A glutamate juts from a helix of bacterial 2-amino-4-hydroxy-6-hydroxymethyldihydropteridine pyrophosphokinase, an enzyme of folate synthesis. That helix and its neighboring loops were the target of a 119-residue nanobody. Every structure here was computed, and every verdict on binding came from a prediction about the interface, not a measurement.

Target sequence: MSNPVYFGLGSNLGDREENLASAITALGTHPEIHDLVSASFYQTQPVGNPDQPDFINTVIRYEVDCDPVQLLDITQRTETMLGRPRDHQSDAPRTIDIDILVFDDLIISTAELKIPHPRMAARRFVLVPLAEIAPDLVVPGWNQTVTDLLRLCPDKSRVVKYHLMKNA

Starting nanobody: EVQLLESGGGEVQPGGSLRLSCAASGFTPAVLIMSWYRQAPGKQREWVSHITKSGKIYYAESVKGRFTISRDNAKNTLYLQMSSLRAEDTAVYYCARLVFENGGLRFVWGQGTLVTVKP

The predicted pose of the binder on its target:
């Protein structure tokens, strides 16, 4: 039985588009993970350290046949494979971040895993792309649609669609 | 609409080699990843290898050291050189592209080519 799962992805180090594409592909290498739906790429301002390069962020949905703890392991291994520093500061540049945002209708709050992602309702760089692909999704815990969460979001940071310009 | 067509499949003895090709035709959106997947009878599709826009290459552990992915961008063609083939490599092989179009990502799939490694 597959579960719809939403992921937030971001990169502000190296070839950002390629890092996102590699993460999406690497997640899809697992037979338990299939049926991609992707939002646009968005350029966003880094949180906490304005001297960092801008991020490219997106949100994707996959259908997932494994449990949330197994999925967390997959996402962490994917980040490591793509070069995420182990000891990075929370505001440091990142090759790739992969966050599990929503796992079907589950609410999980353990030391190692919180679903829905506890900070998603305060992050425009999550809510804007999430609203593109799932505007009517009711997020467990908040019990509001993504559209409503975006309207109420206190984050005022700039989130602008990112366009690839160099492939012909 | 871009179309992907695989070729080069066939029957081979254990230990043999085959070279698969995947040619793209039609309008080609911005391509970020070119991949090979395979599906054995009665099993889920599994990833084999991919190459990124910048040329980074990744392989599944089951094929590492035996398969080589490459591409010819001028011919818009992806290749998979398979050597030291085993019975468990028997599958329909698909090429795929992860493309960026209309602001988002989607996979484009080929029709598949059958590789049979005799027992």
């Amino acid at each position: 039985m597959s579960n719809p799962v939403y992921f937030g992805l971001g990169s502000n180090l190296g070839d950002r588009e390629e890092n996102l594409a590699s993460a999406i592909t690497a997640l899809g290498t697992h037979p338990e993970i299939h049926d991609l739906v992707s939002a646009s790429f968005y350029q966003t301002q880094p949180v906490g350290n304005p001297d960092q390069p801008d991020f490219i962020n997106t949100v994707i949905r996959y259908e997932v046949d494994c449990d949330p703890v197994q999925l967390l392991d997959i996402t962490q291994r994917t980040e490591t494979m793509l070069g995420r520093p182990r000891d990075h500061q929370s505001d440091a540049p990142r090759t790739i971040d992969i966050d599990i945002l929503v796992f079907d209708d589950l609410i999980i709050s353990t030391a190692e895993l919180k679903i829905p992602h506890p900070r998603m309702a305060a992050r425009r760089f999550v809510l804007v792309p999430l609203a593109e692909i799932a505007p009517d999704l009711v997020v467990p815990g908040w019990n509001q649609t993504v559209t409503d969460l975006l309207r109420l979001c206190p984050d005022k940071s700039r989130v602008v669609k990112y366009h690839l310009m160099k492939n012909a | 609409e871009v179309q992907l067509l695989e070729s080069g499949g066939g029957e081979v003895q254990p230990g043999g080699s085959l070279r698969l090709s995947c040619a793209a035709s039609g309008f080609t959106p911005a391509v970020l990843i070119m991949s090979w997947y395979r599906q054995a009878p009665g099993k889920q599709r599994e990833w084999v290898s991919h190459i990124t826009k910048s040329g980074k290459i990744y392989y599944a552990e089951s094929v590492k050291g035996r398969f080589t992915i490459s591409r010819d961008n001028a011919k818009n063609t992806l290749y998979l050189q398979m050597s030291s083939l085993r019975a468990e490599d028997t599958a329909v092989y698909y090429c795929a592209r992860l493309v960026f179009e209309n602001g988002g990502l989607r996979f484009v799939w080929g029709q598949g080519t059958l590789v049979t490694v005799k027992p």

In the starting model, that glutamate, Glu18, formed hydrogen bonds with the binder's Thr52 and Ser54 in CDR2. CDR1 lay against target Ala21 and Thr25, while CDR3 reached target Ile24, Leu36, Phe41 and Leu164. All changes below were to the binder.

## Design 1

Leu105→Tyr and Phe107→Asp, both in CDR3, left predicted binding about the same. Tyr105 stayed on target Phe41 and exchanged contact with Ile24 for hydrogen bonds to Glu17 and His163, while Asp107 nearly let go of target Leu36. Polar gains may have offset hydrophobic losses. Neither change was kept.

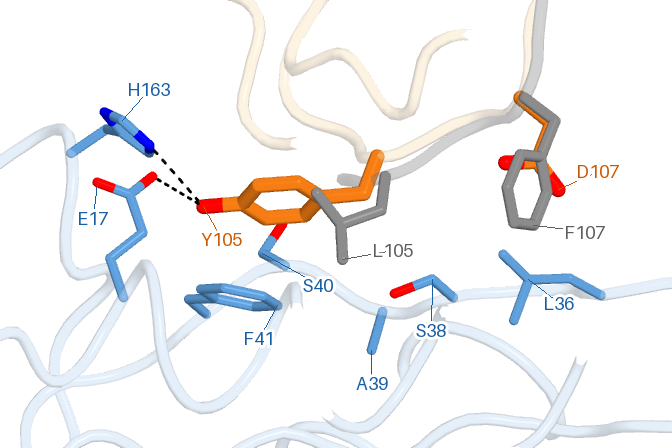
Leu105→Tyr and Phe107→Asp near target Glu17, Leu36, Phe41 and His163, with old side chains gray, new ones orange and target residues blue. Throughout, dashed lines are the polar contacts of just the one model drawn; a bond that most other predictions lack is treated as absent in the text.

## Design 2

With Ile33→Trp, Tyr58→Ile and Gly103→Gln, one in each CDR, the nanobody badly underperformed the start in silico. Ile33 had rested on target Ala21 and Thr25, Tyr58 on target Met81 and Leu82, and Gly103 had paired backbones with target Phe41. The variant could not be placed reliably, so crowding by tryptophan is only a guess.

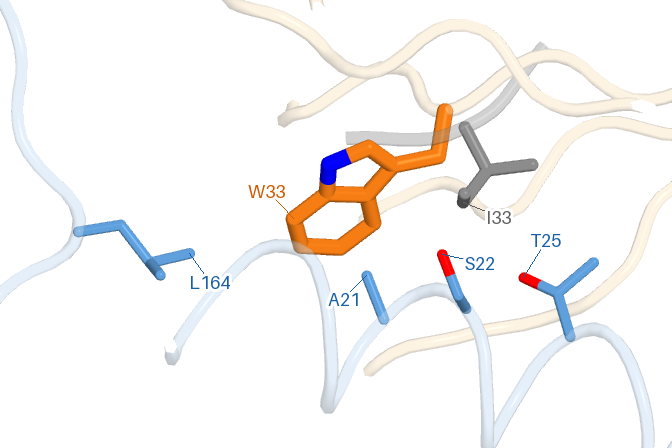
Ile33→Trp beside target Ala21, Ser22 and Thr25.

## Design 3

Leu32→Pro in CDR1, Ser54→Phe in CDR2 and Leu98→Met in CDR3 were predicted to weaken binding greatly. Both leucines had touched target Ala21, and phenylalanine lacks the hydroxyl that serine offered target Glu18. No dependable arrangement emerged to show what mattered.

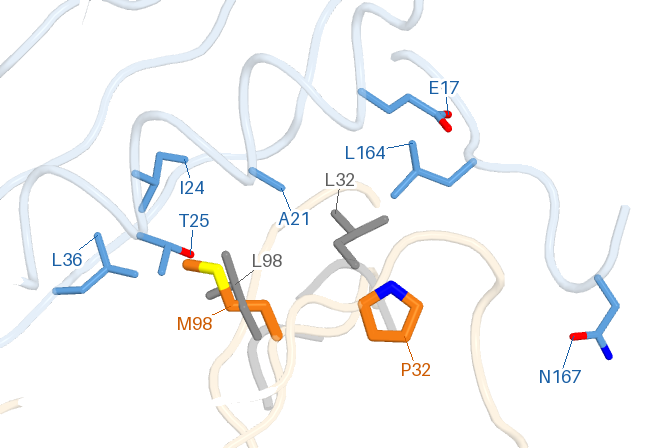
Leu98→Met and Leu32→Pro around target Ala21 and Ile24.

## Design 4

Combining Leu32→Tyr, Leu98→Ile and Gly104→Asp also underperformed severely in silico. Both leucines over target Ala21 were again replaced, and a charge arrived where Gly104 had skimmed target Ser38 to Ser40. The modelled complex was too uncertain to interpret.

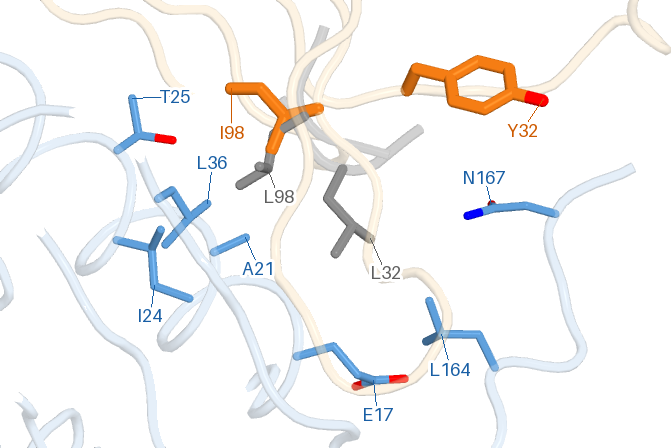
Leu98→Ile and Leu32→Tyr, overlaid on the earlier design's pose, near target Ala21 and Ile24.

## Design 5

Leu32→Met, His50→Ser and Phe100→Leu were predicted to strengthen binding, giving a new best design so far. Flexible Met32 reached target Glu17 as well as Ala21, which binder Leu105 now also touched. Ser50 in CDR2 largely withdrew from target Thr25, and Leu100 in CDR3 kept target Leu164 but lost Phe41. Better coverage of the helix may have helped, though no change was tested alone.

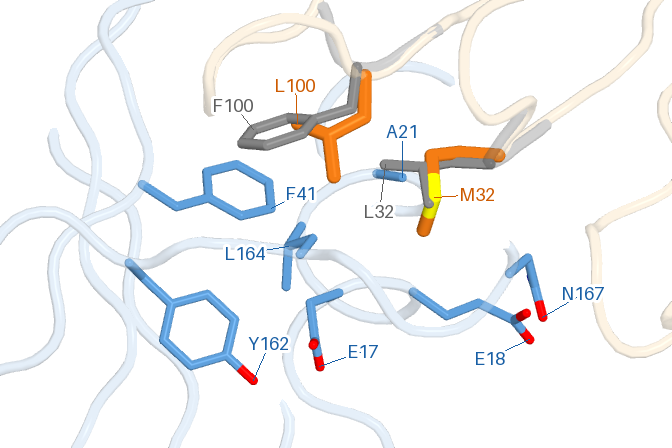
Leu32→Met and Phe100→Leu with target Glu17, Ala21, Phe41 and Leu164.

## Design 6

Adding Ala30→Arg and Lys53→Tyr outperformed design 5 in silico, and both were carried forward. Arg30 in CDR1 formed a salt bridge with target Glu17, where alanine had lacked a stable partner. Tyr53 in CDR2 hydrogen-bonded to target Asp15 and leaned on Glu18, which lysine had only grazed. Binder Lys56 also paired with Glu18. Engaging this acidic patch apparently outweighed some lost hydrophobic contact in CDR3.

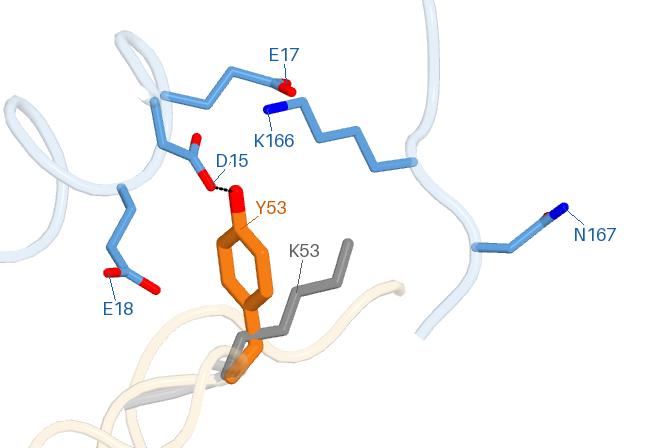
Lys53→Tyr among target Asp15, Glu17 and Glu18.

## Design 7

Ser50→His with Gly104→Ala was predicted to weaken binding sharply relative to design 6. His50 hydrogen-bonded to target Ser22, Ala104 only brushed target Ser38, and the nanobody shifted, bringing its framework against target Pro31 and Met81. These apparent gains did not explain the drop.

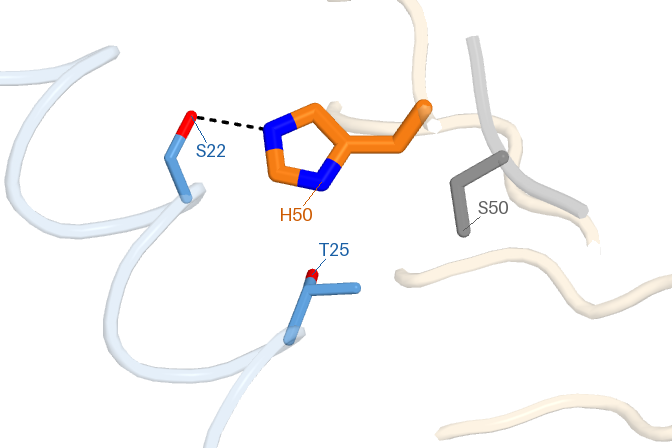
Ser50→His beside target Ser22 and Thr25.

## Design 8

The pair Met32→Pro and Ser50→His underperformed by a wide margin in silico. His50 met target Thr25, but Pro32 kept only target Ala21, losing Glu17. Binder Tyr53 and Lys56 also lost their hold on the acidic patch. Proline restricts the backbone and may have disturbed the adjoining loops.

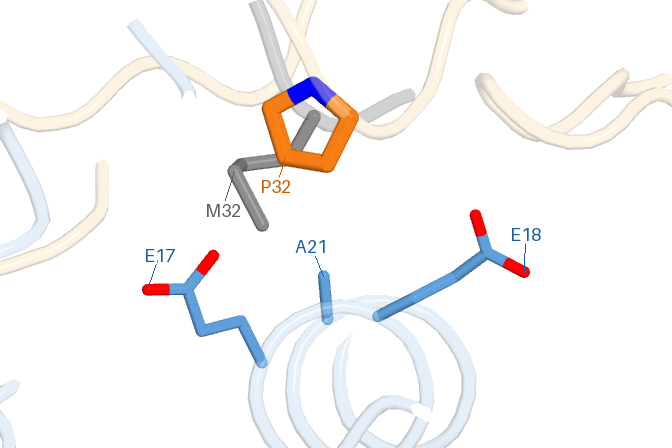
Met32→Pro near target Glu17, Glu18 and Ala21.

## Design 9

Ile33→Val, Ser50→His and Gly104→Ala roughly matched design 6 in silico, leaving it the best design so far. Val33 preserved the contacts with target Ala21 and Thr25, while His50 bonded to target Ser22 and lay against Thr25. Only valine distinguished this from design 7, so it accounted for the recovery, perhaps by leaving histidine more room against the helix.

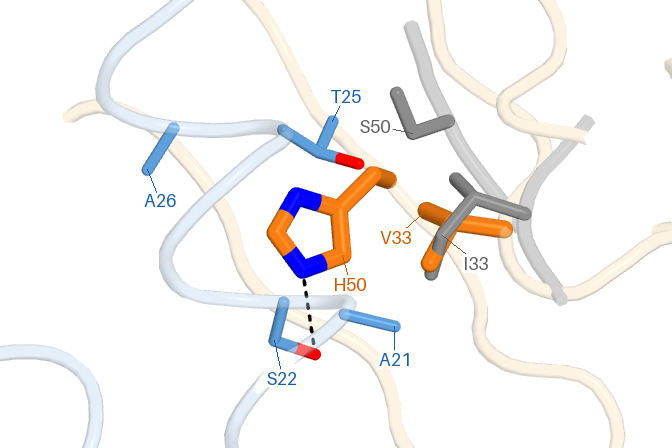
Ile33→Val and Ser50→His facing target Ala21, Ser22 and Thr25.

## Design 10

After Arg30→Asp, Met34→Gln and Tyr53→Ser, predicted binding weakened greatly. Asp30 gave up the salt bridge to target Glu17 and put negative charge near an acidic surface. Ser53 bonded to target Glu18 but lost tyrosine's ring contact and its bond to target Asp15. Binder position 34 had no lasting target contact either way, so any effect there was probably indirect.

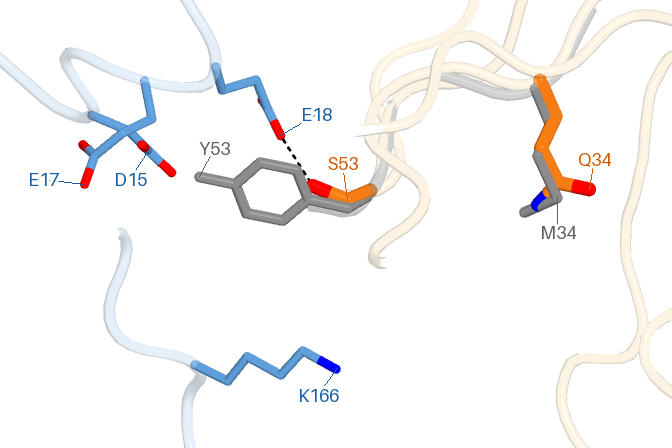
Tyr53→Ser and Met34→Gln with target Asp15, Glu17 and Glu18.

## Design 11

Met32→Phe, Ser50→His and Leu105→Phe heavily underperformed design 6 in silico. Phe32 traded target Glu17 for Leu164, His50 bonded to target Ser22, and Phe105 traded target Ile24 for Ser38. The salt bridges from binder Arg30 and Lys56 disappeared, as did Phe107's contact with target Leu36, suggesting that the rings were accommodated at a cost elsewhere.

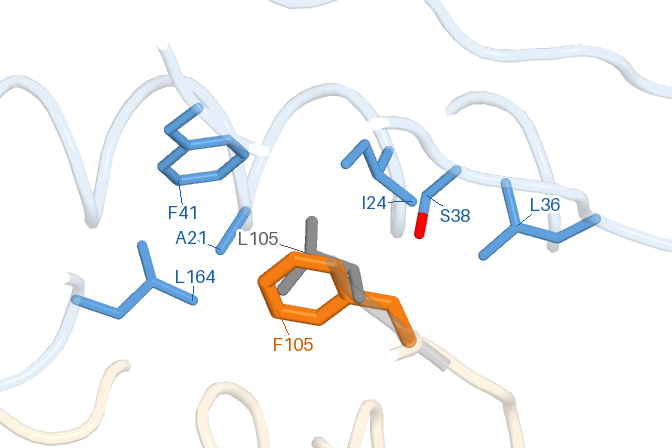
Leu105→Phe near target Ile24, Ser38 and Phe41.

## Design 12

Met32→Leu, Ser35→Leu and Gly103→Leu were predicted to weaken binding substantially. Leu32 lost target Glu17, Leu35 in CDR1 settled against target Thr25, and Leu103 scarcely reached target Ser38. These modest differences explained little, although CDR3 may have needed glycine's flexibility.

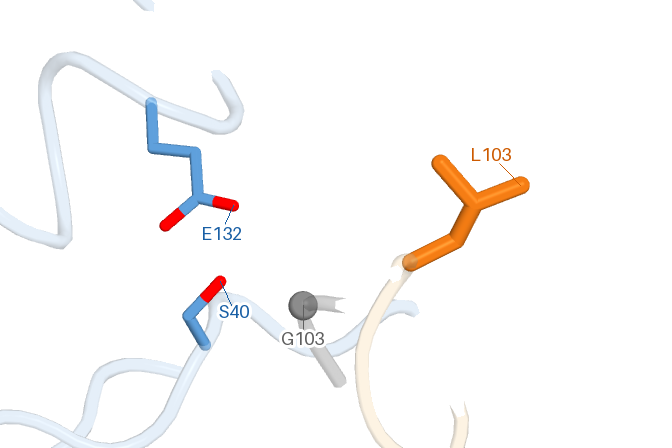
Gly103→Leu with target Ser40 and Glu132.

## Design 13

A design carrying Arg30→Trp, Ile33→Ala and Leu105→Met greatly underperformed in silico. Trp30 lay on target Leu164 and Lys166 instead of pairing with Glu17, and Ala33 no longer reached target Ala21. Met105 added contact with target Ala21 and a backbone hydrogen bond to Ser38, apparently too little to compensate.

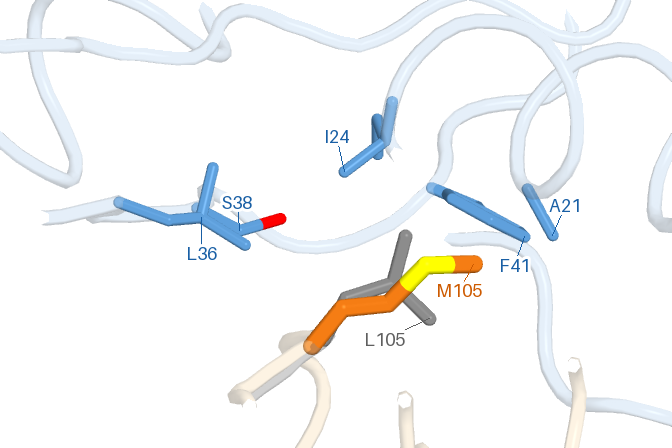
Leu105→Met among target Ala21, Ile24, Ser38 and Phe41.

## Design 14

Ile33→Val, Ser50→His and Ser54→Lys outperformed design 6 in silico, making this the best design so far. Val33 and His50 met the helix as in design 9. Lys54 kept the backbone hydrogen bond to target Glu18 and added a salt bridge to Asp15. The nanobody shifted, bringing its Arg30 and Met32 to target Met165, while the Arg30 and Lys56 salt bridges and Tyr53's bond to target Asp15 were lost.

Lysine plausibly suited the acidic patch. However, this design also differed from design 9 in retaining Gly104, so the credit could not go to lysine alone.

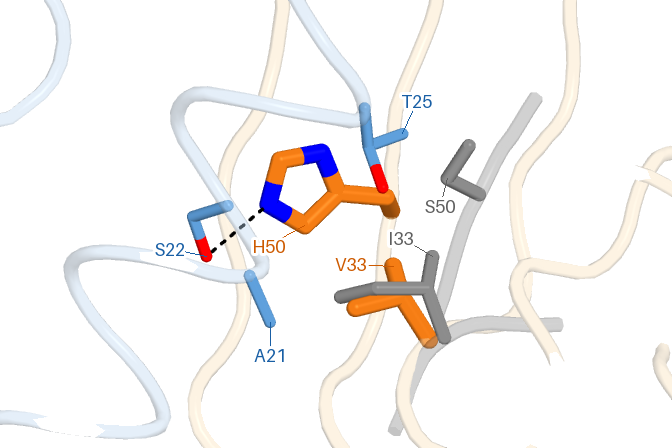
Ile33→Val and Ser50→His against target Ala21, Ser22 and Thr25.

## Design 15

Val33→Thr and Tyr53→Gly were predicted to weaken binding relative to design 14. Thr33 hydrogen-bonded to target Thr25 but left Ala21. Tyr53 had spanned target Glu17, Glu18, Met165 and Ala168, whereas glycine kept just the backbone bond to Glu18. The binder moved and its Arg30 lost target Met165, possibly for want of the ring's support.

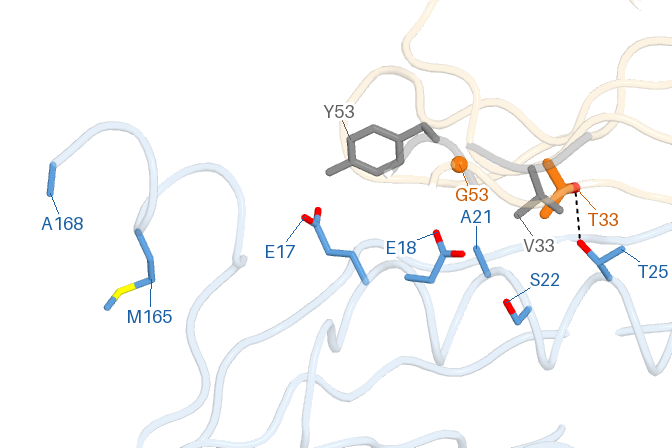
Tyr53→Gly and Val33→Thr with target Glu17, Glu18, Thr25 and Met165.

## Design 16

With Arg30→Ser, Leu100→Phe and Leu105→Phe, the nanobody strongly underperformed design 14 in silico. Phe105 gained contact with target Ile24, but Ser30 and Phe100 both lost target Met165, as did binder Met32 and Tyr53. Releasing the target's C-terminal stretch was a likely cause.

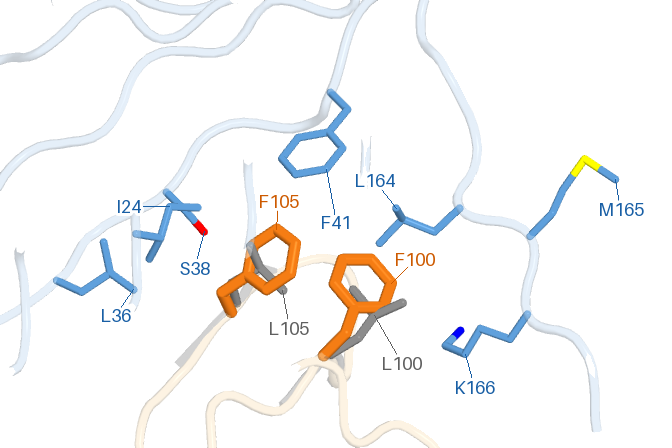
Leu105→Phe and Leu100→Phe near target Phe41, Leu164 and Met165.

## What the predictions favored

Design 14 was the overall best and far outperformed the start in silico, with a confidently modelled interface. It carried Ala30→Arg, Leu32→Met, Ile33→Val, Lys53→Tyr, Ser54→Lys and Phe100→Leu, with His50 restored.

Final nanobody: EVQLLESGGGEVQPGGSLRLSCAASGFTPRVMVMSWYRQAPGKQREWVSHITYKGKIYYAESVKGRFTISRDNAKNTLYLQMSSLRAEDTAVYYCARLVLENGGLRFVWGQGTLVTVKP

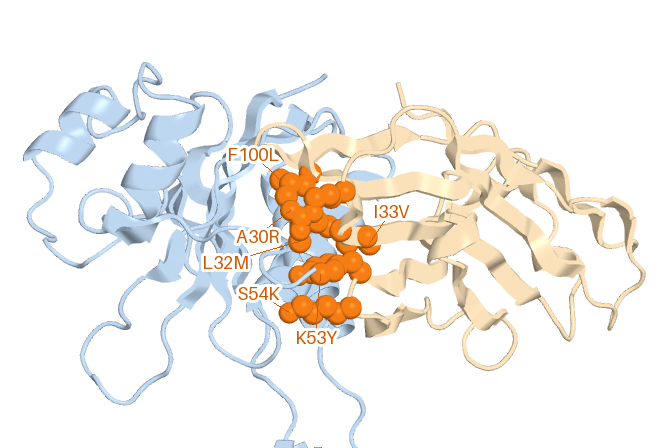
The final complex, with the target pale blue, the binder pale orange and side chains that differ from the start as orange spheres.

Around target Asp15, Glu17, Glu18 and nearby Met165, the predictions favored long, positive side chains at binder positions 30 and 54, with tyrosine at 53. Along the helix, they favored flexible Met32 and compact, nonpolar Val33, the latter paired with His50 bonding to target Ser22. Binder Leu98, Leu100, Leu105 and Phe107 supplied hydrophobic cover for target Ile24, Leu36, Phe41 and Leu164, while binder Trp47 and Tyr58 covered target Met81.

Designs fared poorly in silico when they removed Arg30 or Tyr53, put proline or an aromatic ring at 32, strayed from valine or isoleucine at 33, replaced Gly103, or put phenylalanine at 105. Those changes always came with others, so each is a caution rather than an isolated effect.